The target is RecQ-mediated genome instability protein 1 (rmi1) from Schizosaccharomyces pombe.

Target sequence: MNQTTTLSTELTELGVRVQNRWLQSLLDYLAKKHSTGANTTPQLVMQYLVASDIRESTTSEGAAPYIVSEQHNVRIENTMLLQIVRVREIGISIVNQLEYLNDLEELKKLKGQKVIRLVHDESGDEEQNDDDGLTEAQDAVQKGSELKKMCRLILEDSNGQRFWGLERKPIKGIQLSTKLGTKLLVKNVLVRRGVLMLDPNNTTILGGSIEEWDKDYFPKRLIEELKGELSKTKA

Starting antibody Fv, with heavy (HC) and light (LC) chains each numbered sequentially: VH: QITLKESGPTLVKPTQTLTLTCTFSGFSLSTYGVGVSWIRQPPGKALEWLASIYWDDDKYNNPSLKSRLTVTKDTSKNQVVLTMTNMDPVDTATYYCAREYSGSRGWEAFDIWGQGTLVTVSS VL: DIQMTQSPSSLSTSVGDRVTITCRASQDISNYLAWYQQKPGKAPKLLIYAASSLQSGVASRFSGSGSGTDFTFTISSLQPEDVATYFCQQYDSYPYTFGQGTKLEIK

All structures and binding effects described here are computed, and would need to be confirmed by experiment.

HC W107E, compared with the starting design, is predicted to reduce affinity sharply. In CDR-H3, the tryptophan rests against target D28, Y29 and K32, whereas the glutamate variant cannot be placed reliably on the target. The likely cause is the exchange of a broad aromatic surface for a negative charge near target D28. The starting design remains the incumbent.

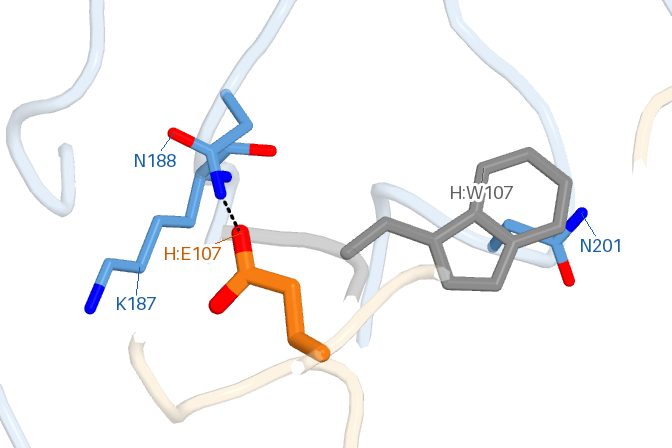
HC W107E, with the old binder laid onto the new pose, showing the old side chain in gray, the new in orange and target K187, N188 and N201 in blue. Only one of the repeated predictions is pictured each time, with dashes for its possible hydrogen bonds; the text goes by what most predictions agree on, which may be fewer bonds.

Predicted binding after HC Y101W + S102Y is better than that of the incumbent, and both CDR-H3 replacements are carried forward. HC W101 leans on target E211, which the tyrosine only grazes. Where HC S102 meets only target Y29, HC Y102 nestles among target W22, S25, L26, Y29 and Y48, hydrogen-bonding to S25 and the backbones of W22 and L26. Filling this largely aromatic site plausibly explains the gain, although neither replacement is tested alone.

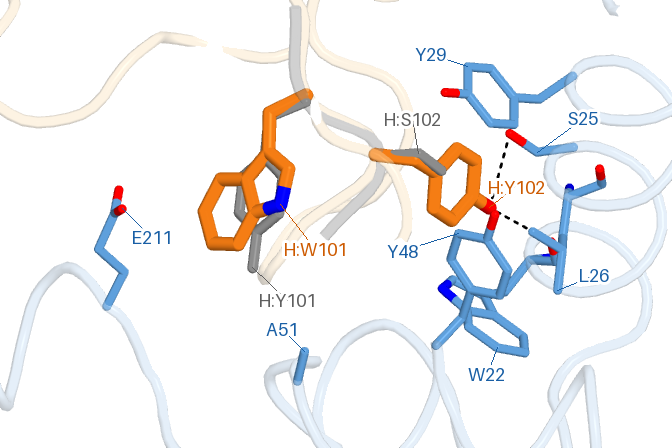
HC Y101W + S102Y with target W22, S25, L26, Y29, Y48, A51 and E211.

Introducing HC S37H + W101Y is expected to leave binding intact, and the incumbent stands. Neither serine nor histidine at HC 37, in CDR-H1, engages the target steadily, and the restored tyrosine lies against target E211 as the tryptophan does. Either ring therefore seems adequate at HC 101.

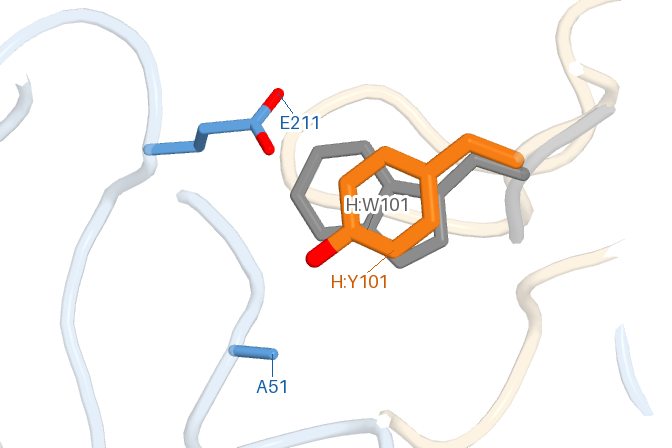
HC W101Y with target A51 and E211.

LC Y32N + D92Q, compared with the incumbent, is predicted to reduce affinity and is discarded. In CDR-L1, asparagine keeps the hydrogen bond to target D28 but loses the tyrosine's packing against it. In CDR-L3, aspartate brushes target K32, and glutamine only brushes D28 and K32. The missing ring is the likelier cause.

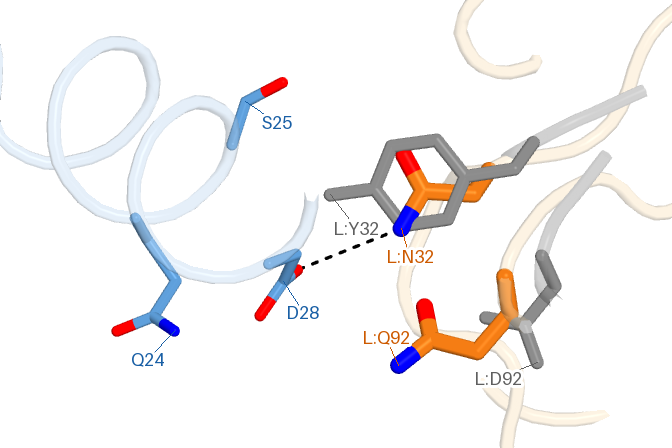
LC Y32N + D92Q with target Q24, S25 and D28.

Modelled binding after HC W101Y + LC Y96W surpasses that of the incumbent, which this variant succeeds. HC 101 stays against target E211. In CDR-L3, LC Y96 touches and hydrogen-bonds to target K32, while tryptophan finds no lasting partner. Elsewhere, LC Y32 gains contact with target K32 and HC S104 forms a backbone hydrogen bond with target A51, but other interactions disappear, and the contacts do not clearly explain the improvement.

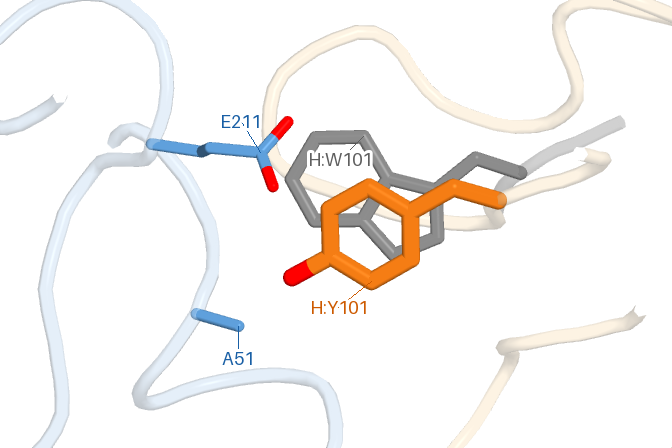
HC W101Y beside target A51 and E211.

Introducing HC Y54E + R99N is expected to lower binding, so neither is kept. In CDR-H2, glutamate preserves the tyrosine's contact with target K33, adds a salt bridge to it and reaches target H34. In CDR-H3, however, asparagine forfeits the arginine's salt bridge to target E211. That loss may outweigh the new charge pair, although the two effects cannot be separated.

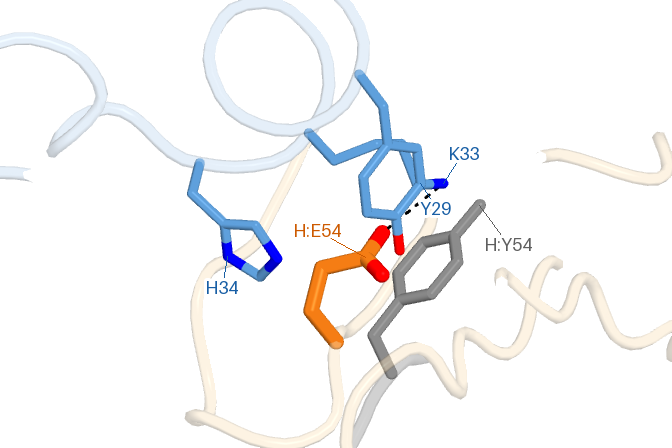
HC Y54E with target Y29, K33 and H34.

HC E108Y + LC W96Y, compared with the incumbent, is predicted to enhance affinity slightly, and the pair is adopted. HC E108, in CDR-H3, has no stable partner, whereas tyrosine hydrogen-bonds to target E212. The restored LC Y96 hydrogen-bonds to target K33, an interaction the tryptophan lacks. A neutral donor should suit the acidic target E212 better than another carboxylate, but either replacement may contribute.

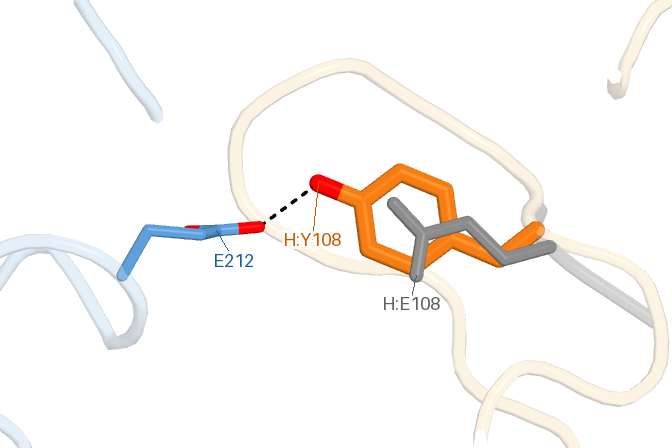
HC E108Y with target E212.

Computed binding after HC V34M + HC R105K + LC S53R is on par with that of the incumbent, which is retained. HC 34, in CDR-H1, makes no persistent contact before or after. In CDR-H3, HC R105 only skims target E56, while lysine forms salt bridges to target D53 and E56. LC 53, in CDR-L2 and previously unengaged, also pairs with target E56. Repulsion between the lysine and target R55, or the cost of desolvating these charges, may offset the gains.

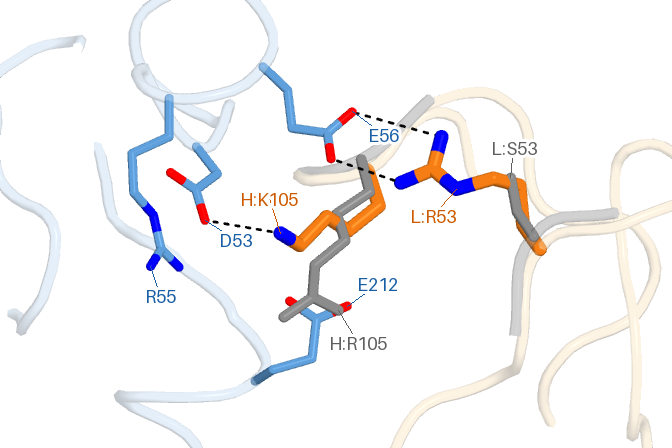
HC R105K + LC S53R with target D53, R55, E56 and E212.

Introducing HC R105K + LC S30R + LC S53R is predicted to leave binding about where it is. The arginines replace unengaged serines, with LC R30 in CDR-L1 forming a salt bridge to target D28 and LC R53 one to target E56. HC K105 lies closer against target E56 than the arginine does, but again sits near target R55. Extra charge pairs appear insufficient here, and the incumbent is unchanged.

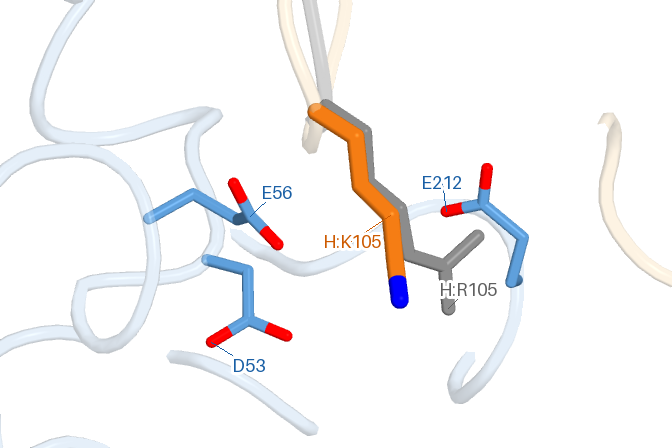
HC R105K with target D53, E56 and E212.

HC S52L + HC R105K + LC S30R, compared with the incumbent, is predicted to reduce affinity greatly and is rejected. HC K105 again meets target E56 and LC R30 pairs with target D28. Both are tolerated in the preceding variant, so suspicion falls on HC S52L in CDR-H2. Neither residue there holds a target contact, leaving the loss without a direct explanation; the bulkier leucine might disturb the loop facing target K33 and H34.

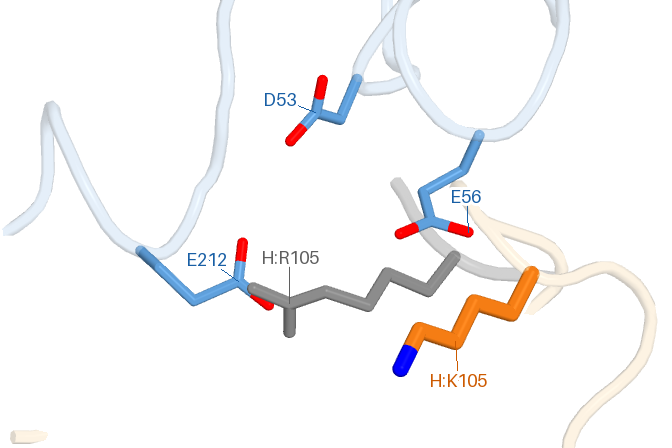
HC R105K beside target D53, E56 and E212.

Predicted binding after HC Y108E + LC S93D is worse than that of the incumbent, and the variant is set aside. At HC 108, the hydrogen bond to target E212 gives way to a close approach of negative charges, while LC 93, in CDR-L3, stays unengaged. This agrees with the earlier exchange in the opposite direction and suggests a preference for tyrosine, although neither variant isolates it.

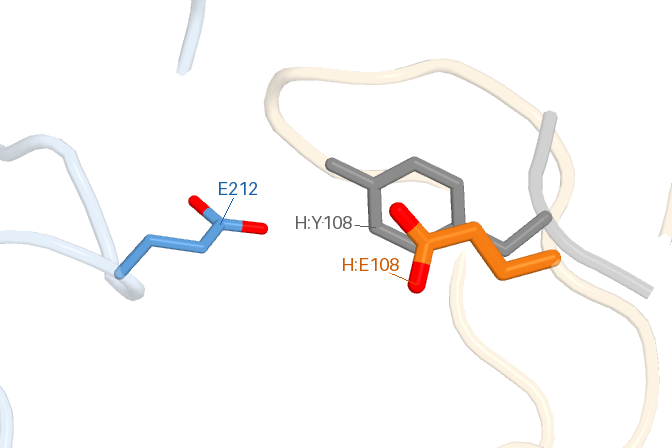
HC Y108E with target E212.

Introducing HC D56N + R105K is expected to leave binding essentially unchanged, so the incumbent stays. In CDR-H2, the aspartate's packing and hydrogen bond with target H34 are traded for a hydrogen bond from asparagine to the backbone of target K33. The lysine once more pairs with target D53 and E56 while approaching R55. These exchanges seem to balance.

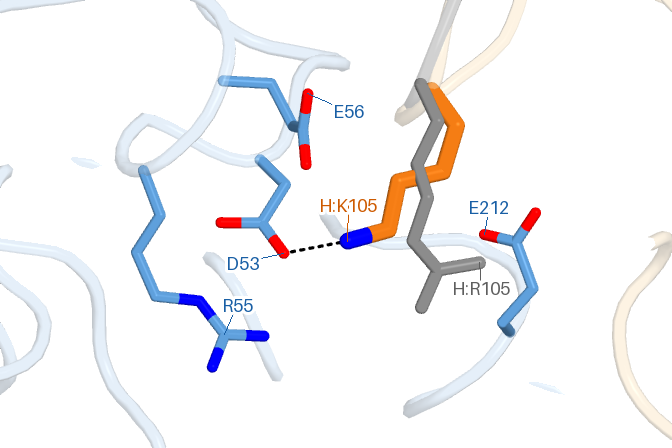
HC R105K with target D53, R55, E56 and E212.

HC W55Y + HC R105K + LC S30R + LC S53R + LC D92N is predicted to enhance affinity slightly over the incumbent, and the whole set is carried forward. In CDR-H2, HC W55 lies against target H34, whereas tyrosine hydrogen-bonds to target Y48. HC K105, LC R30 and LC R53 add salt bridges to target D53, D28 and E56, respectively, while LC N92 gives up the aspartate's bridge to target K32. Since the three basic replacements together bring no predicted gain earlier, the margin may come from HC W55Y, LC D92N or the combination.

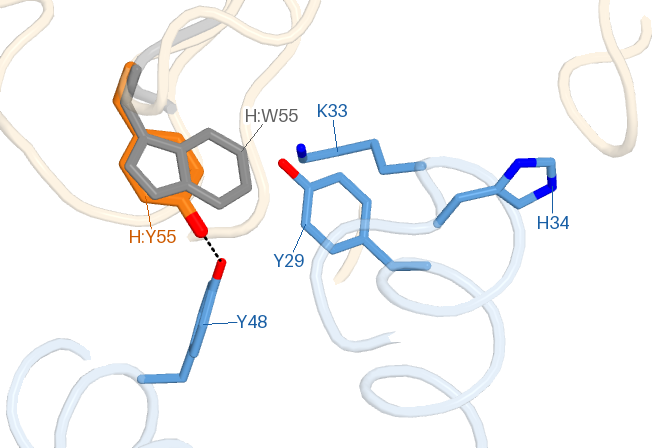
HC W55Y with target Y29, K33, H34 and Y48.

Modelled binding after HC D58W matches that of the incumbent, and the aspartate is kept. This CDR-H2 position loses its salt bridge to target K33, while the tryptophan covers target H34 and S35 and hydrogen-bonds to the H34 backbone. The added surface apparently compensates for the lost charge pair.

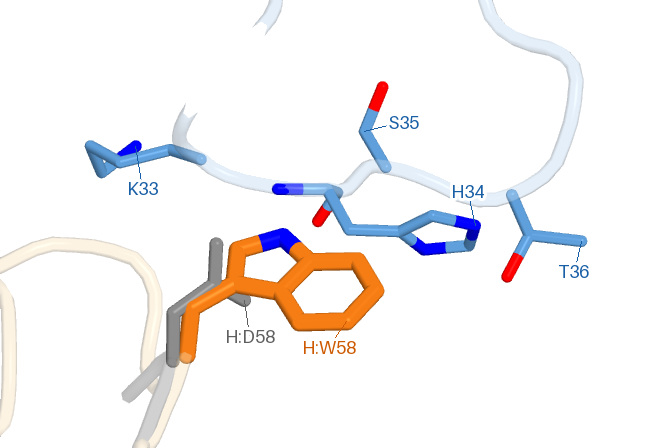
HC D58W with target K33, H34, S35 and T36.

Introducing HC Y60Q + HC Y101H + LC N92S is expected to preserve binding without displacing the incumbent. In CDR-H2, HC Y60 rests on target K33 and hydrogen-bonds to its backbone, whereas glutamine bonds to target H34. HC 101 and LC 92 make only glancing contact with target E211 and K32, respectively, both before and after, which may explain their tolerance.

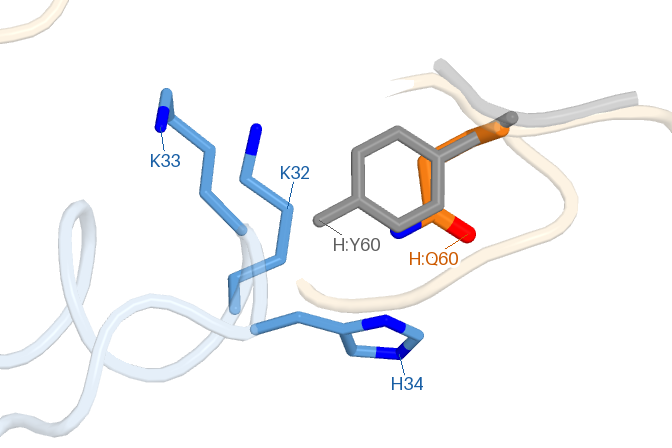
HC Y60Q with target K32, K33 and H34.

The best design overall carries HC W55Y + S102Y + R105K + E108Y and LC S30R + S53R + D92N. Its interface is modelled with confidence, and it is predicted to bind far better than the starting Fv.

Final sequence: VH: QITLKESGPTLVKPTQTLTLTCTFSGFSLSTYGVGVSWIRQPPGKALEWLASIYYDDDKYNNPSLKSRLTVTKDTSKNQVVLTMTNMDPVDTATYYCAREYYGSKGWYAFDIWGQGTLVTVSS VL: DIQMTQSPSSLSTSVGDRVTITCRASQDIRNYLAWYQQKPGKAPKLLIYAASRLQSGVASRFSGSGSGTDFTFTISSLQPEDVATYFCQQYNSYPYTFGQGTKLEIK

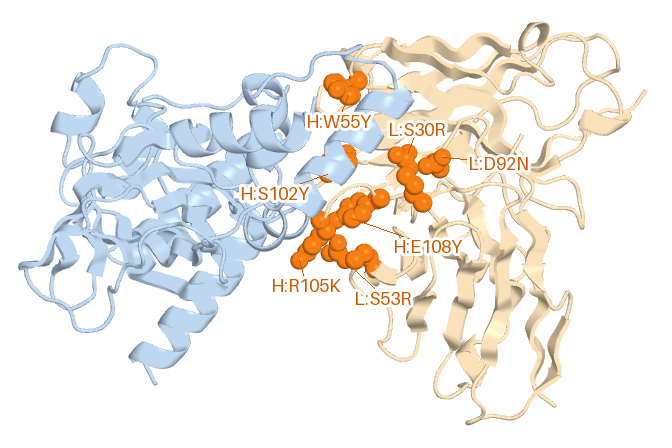
The whole final complex, with the target in pale blue, the binder in pale orange and side chains that differ from the start as orange spheres.

The predictions favor a binder that sets aromatic side chains against the target's helical surface. HC 107 calls for tryptophan over target D28, Y29 and K32, and HC 102 appears well served by a tyrosine that both packs and hydrogen-bonds around target W22, S25 and L26. Tyrosines at LC 32, against target D28, and HC 32, against target L44, Q47 and Y48, extend this core.

Around it, the favored designs pair HC R99 with target E211, offer tyrosine hydrogen bonds from HC 108 and HC 55 to target E212 and Y48, and place CDR-H2 acids near target K33. HC 56, 58, 60 and 101 accept alternatives, and further salt bridges to target D28, D53 and E56 bring little predicted benefit by themselves. The clearest replacement to avoid is glutamate at HC 107. Variants with several replacements also argue, less directly, against an acid at HC 108, leucine at HC 52, and the loss of HC R99 or the LC Y32 ring.